Engineer: The target is a tail assembly chaperone from Thomasclavelia spiroformis, possibly just one domain of it.

Target sequence: MELTINGKVYQFKASIAFMRLANNLVEEKVDNTNLAQKVGLRYLIAGLIDGDVEQLINALDFMNTGFDQRLTRKEIEDFIEDENVDVDGIFEMVLDFLSKANVSKRTYNVLMEQVNREKARRKAMMKA

The starting binder, an 82-residue minibinder: SVSATVVFLGPNLEYIAAKTAELRSRLEAGEGIGNDLKALVGDFRLVAVLASKSPRSKRELKEPVESVEKKLNELVEAFKAS

Where does it sit?

Analyst: Its opening loop and first helix lie against target helices bearing Y43, A46, D50 and E118. Its second helix meets the target loop from V26 to L35. All structures and outcomes here come from computation, with no experiment behind them.

Engineer: What does P11I do in the binder's first helix?

Analyst: It gives a predicted gain and becomes the working design. Proline has no lasting contact, whereas isoleucine rests against target Q114. That added surface may help, as may removing a proline from a helix.

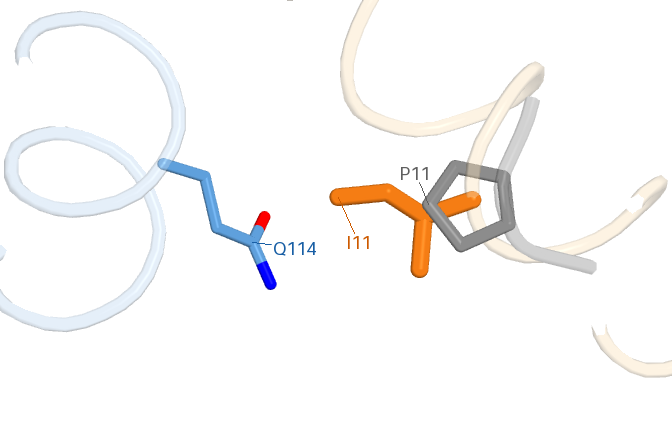
P11I beside target Q114, with the old side chain gray, the new one orange and target residues blue. Here and below, any dashes link polar atoms that lie close in one sampled model; only those that persist from model to model count as bonds in the text.

Engineer: And S3M+A4Q, where the opening loop enters that helix?

Analyst: That ranks far lower, so P11I alone stays. Methionine touches target D50 but lacks serine's hydrogen bond to it. Glutamine keeps alanine's contacts with target A46 and I49 and reaches L111 and V115. The lost bond or a polar group in a greasy spot could be responsible.

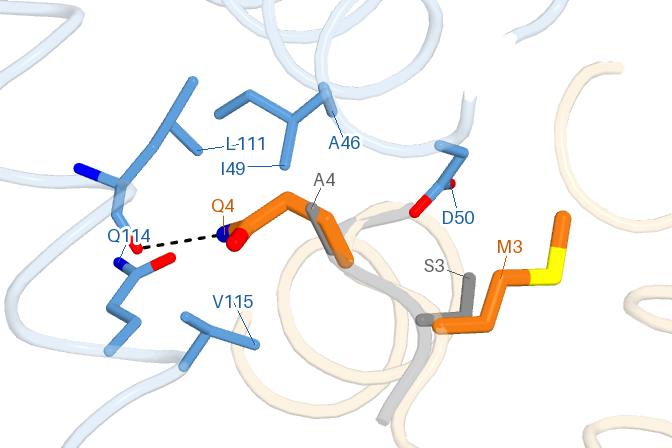
S3M+A4Q with target A46, I49, D50, L111, Q114 and V115.

Engineer: What about A4W+K53A?

Analyst: A predicted loss, and the pair is dropped. Tryptophan reaches target M112 and V115, but the binder's first two residues lose contact with target R122, suggesting that the bulk displaces them. In the second helix, alanine gives up most of lysine's contact with target Y43.

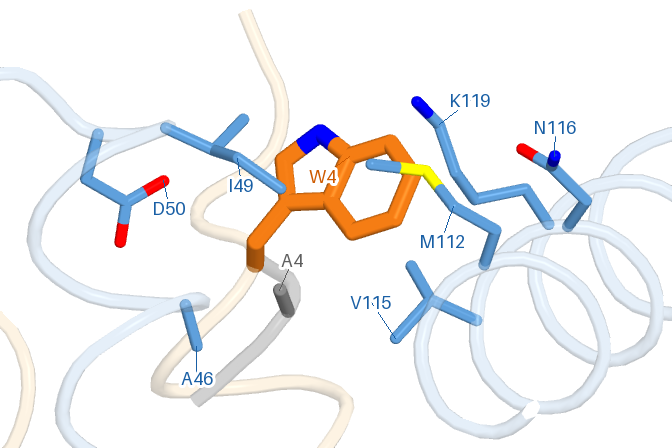
A4W with target A46, I49, D50, M112, V115, N116 and K119.

Engineer: How does A4G+G42S fare?

Analyst: It ranks below the working design. Glycine keeps the backbone hydrogen bond to target D50 but loses A46 and I49, while serine in the second helix gains contact with target T33. Losing alanine's methyl group plausibly costs both packing and helix stability, though neither change appears alone.

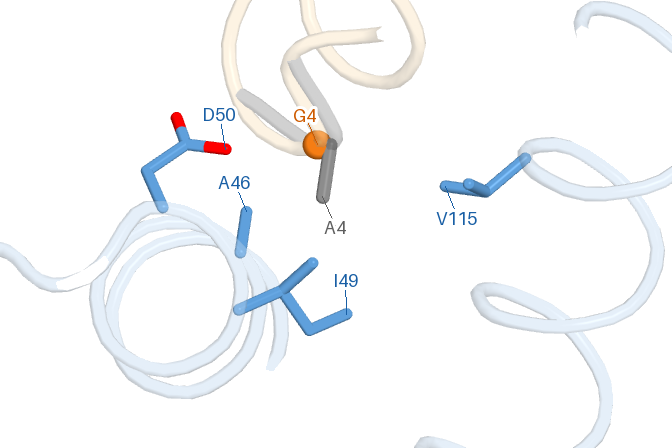
A4G with target A46, I49, D50 and V115.

Engineer: What happens with E14Q, in the first helix?

Analyst: The ranking holds level, so E14 stays. Neither side chain consistently touches the target, which may be why removing the charge matters little.

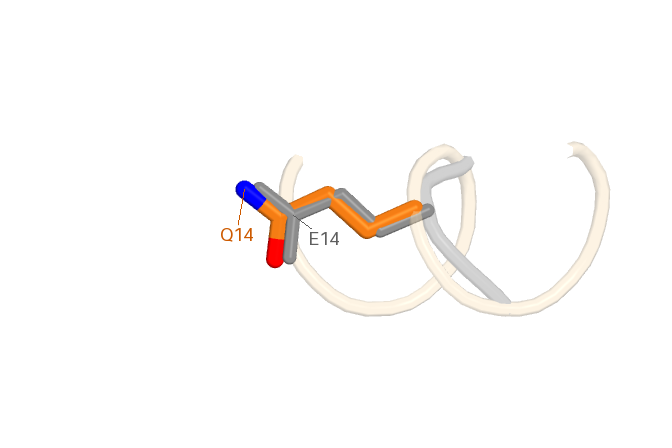
E14Q, with no target residue near enough to draw.

Engineer: And G42A?

Analyst: It ranks about the same and is not adopted. Glycine only grazes the target loop, while alanine settles against target T33. There seems to be room for a methyl group, but no reward.

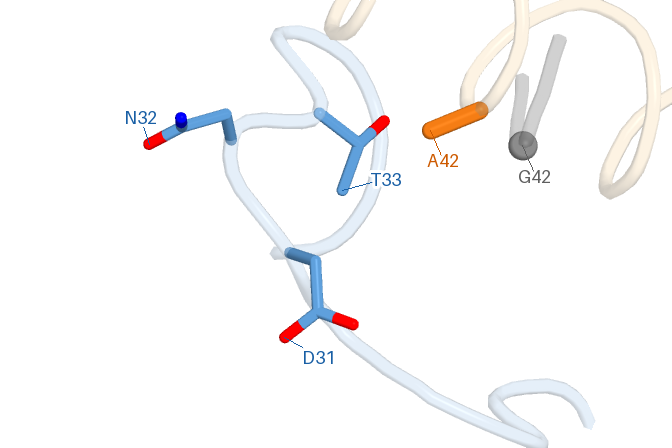
G42A with target D31, N32 and T33.

Engineer: What of V7R+D43E, one change in each helix?

Analyst: No appreciable predicted difference, so neither is kept. Arginine forms a salt bridge with target E118 but loses valine's contact with Q114. The longer glutamate still touches target L35, without aspartate's hydrogen bonds to T33 and the loop backbone. These effects may cancel.

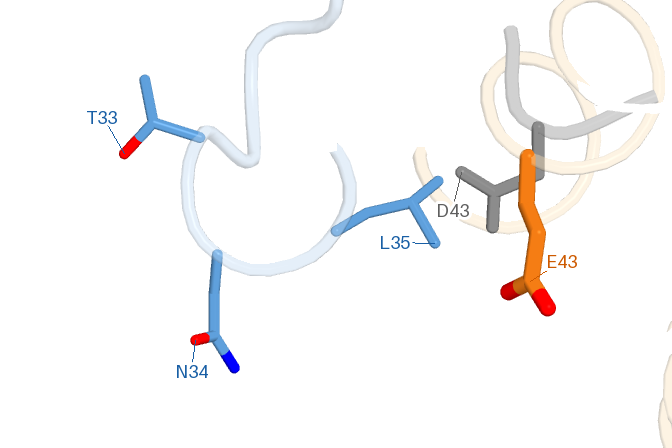
D43E with target T33, N34 and L35.

Engineer: How about V2S+A4P?

Analyst: A large predicted loss rules it out. Valine in the opening loop lies against target E118, K119 and R122; serine keeps only K119. Proline retains hydrophobic contacts but has no amide hydrogen, and the backbone bond to target D50 disappears. Both could contribute.

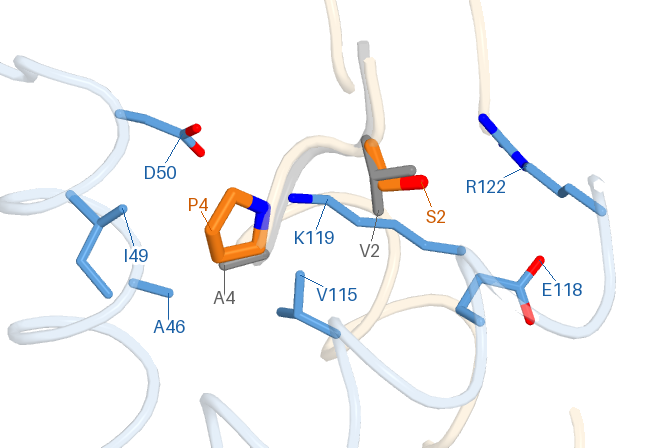
V2S+A4P with target A46, I49, D50, V115, E118, K119 and R122.

Engineer: And V2S+R45Y?

Analyst: This ranks lower and is set aside. Serine hardly reaches valine's three partners, while tyrosine in the second helix makes firmer contact with target V30 than arginine does. Both V2S designs lose, hinting that valine usefully covers the carbon stems of those charged side chains, though V2S never appears alone.

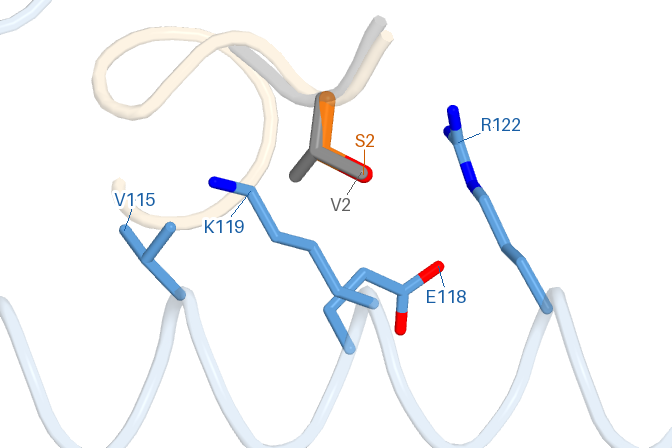
V2S with target V115, E118, K119 and R122.

Engineer: What does L50W do in the second helix?

Analyst: It brings a predicted loss, so leucine remains. Tryptophan keeps leucine's contacts with target V26 and Y43 and adds V39 and G40, while binder L46 loses target V39. The ring may crowd a patch that leucine already fits.

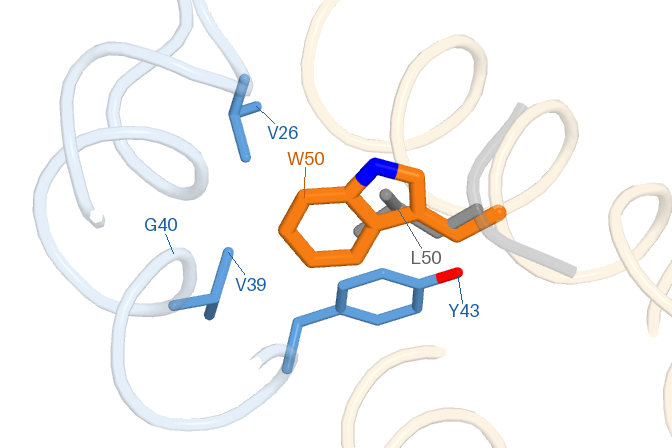
L50W with target V26, V39, G40 and Y43.

Engineer: What about N12L+L46I?

Analyst: The pair ranks higher and joins P11I in the working design. In the first helix, asparagine only brushes target L35, whereas leucine nestles against it. In the second, isoleucine keeps target V26 and L35, trading V30 and V39 for T33. Better hydrophobic cover of L35 is a plausible reason, but the credit cannot be divided.

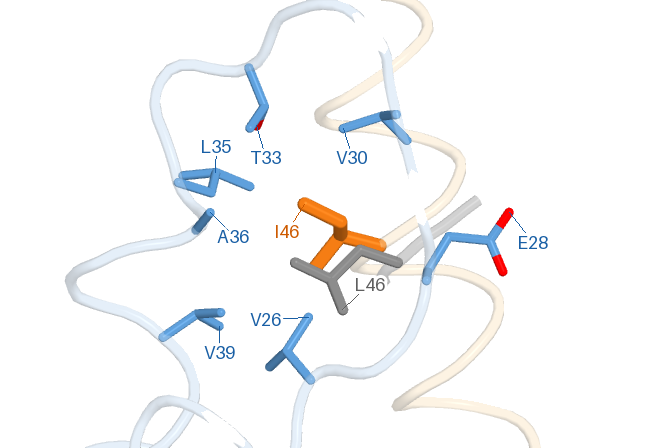
L46I with target V26, E28, V30, T33, L35, A36 and V39.

Engineer: And K38N, in the second helix?

Analyst: It ties with the working design, which keeps lysine. Asparagine loses the salt bridge to target D31 and most contact with D31 and N32. The bridge apparently contributes little, perhaps because water competes for both charges.

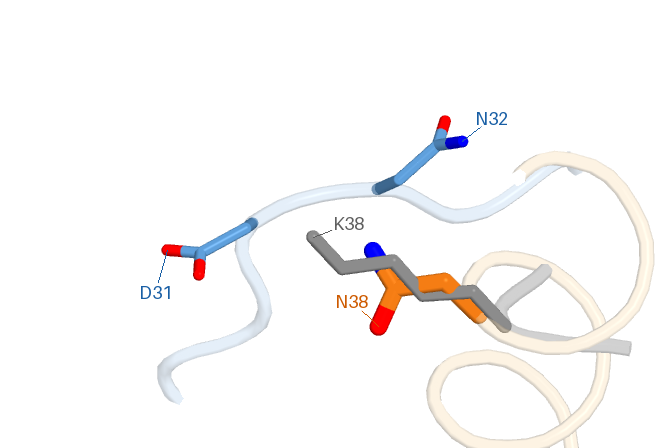
K38N with target D31 and N32.

Engineer: How does T5K+V49R compare?

Analyst: The prediction is essentially unchanged, and neither is retained. In the first helix, lysine exchanges threonine's side-chain hydrogen bond to target D50 for wider contact and a salt bridge to target D52, keeping the backbone bond. In the second, arginine swaps valine's contact with target E28 for a hydrogen bond to target V26's backbone. The trades may balance.

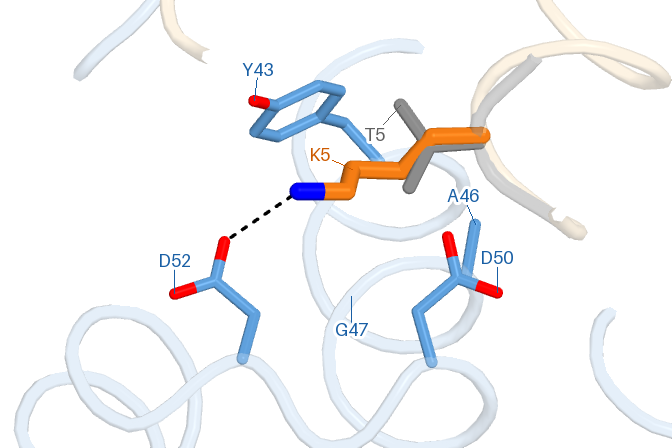
T5K with target Y43, A46, G47, D50 and D52.

Engineer: What about A39Q, facing the target loop?

Analyst: It ranks about level, so alanine stays. Glutamine preserves the contacts with target N32 and T33 and adds a hydrogen bond to N34, while binder V49 loses target E28. The new bond may merely replace one to water.

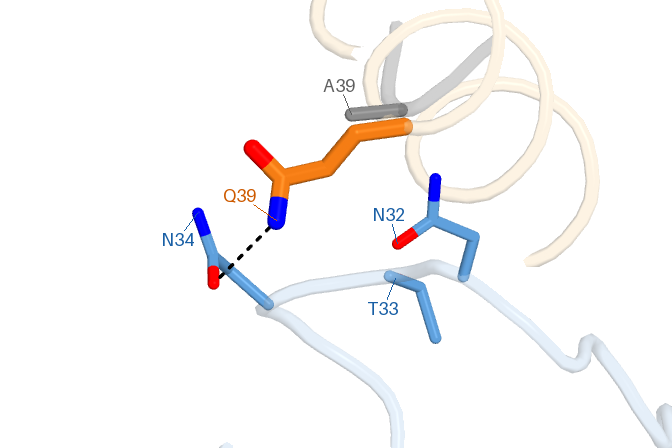
A39Q with target N32, T33 and N34.

Engineer: And S3P+A39S?

Analyst: That is a predicted loss and is discarded. Proline cannot make serine's hydrogen bond to target D50. At binder position 39, a hydrogen bond to target N32 replaces alanine's packing. Both designs replacing S3 rank lower, pointing to its bond without isolating it.

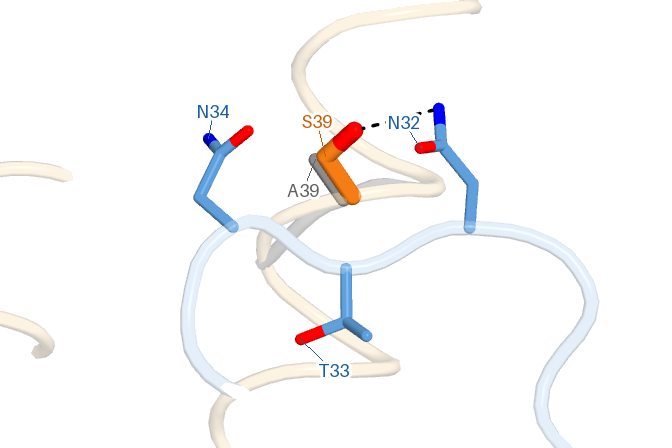
A39S with target N32, T33 and N34.

Engineer: What does A4F+T5L give?

Analyst: A lower rank, so the working design stands. Phenylalanine adds target L111, M112 and V115, but binder V2 loses target E118 and R122, as with tryptophan. Leucine gains target A46 and forfeits threonine's side-chain bond to D50. Crowding or that missing bond could explain it.

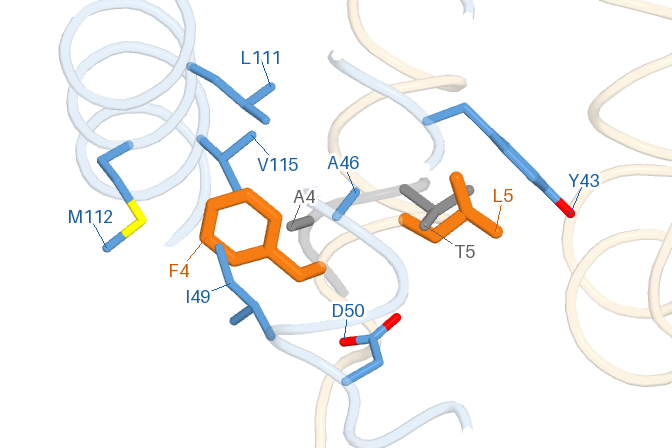
A4F+T5L with target Y43, A46, I49, D50, L111, M112 and V115.

Engineer: Which design is best overall?

Analyst: P11I+N12L+L46I, which ranks far above the start and has a confidently predicted interface.

Its sequence: SVSATVVFLGILLEYIAAKTAELRSRLEAGEGIGNDLKALVGDFRIVAVLASKSPRSKRELKEPVESVEKKLNELVEAFKAS

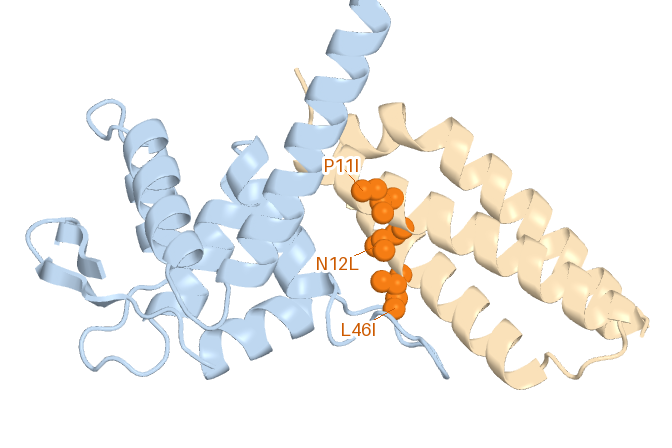
The final complex, with the target pale blue, the binder pale orange and the changed side chains as orange spheres.

Engineer: So what does this target want from a binder?

Analyst: The predictions favor medium-sized hydrophobic side chains: binder I11 against target Q114, binder L12 and I46 together around target L35, and binder L50 against target V26 and Y43. Binder F8, never varied, sits centrally against target R42, Y43 and L111.

Near the binder's start, they favor V2 against target E118, K119 and R122, small A4 against target A46 and I49, and hydrogen bonds to target D50 from binder S3 and the backbone at positions 4 and 5. That evidence comes from paired changes.

They discourage tryptophan at binder position 50 and, less directly, bulk, glycine or proline at position 4. Designs adding salt bridges or hydrogen bonds around the edges show no predicted gain, so a close fit appears to matter more than extra contacts.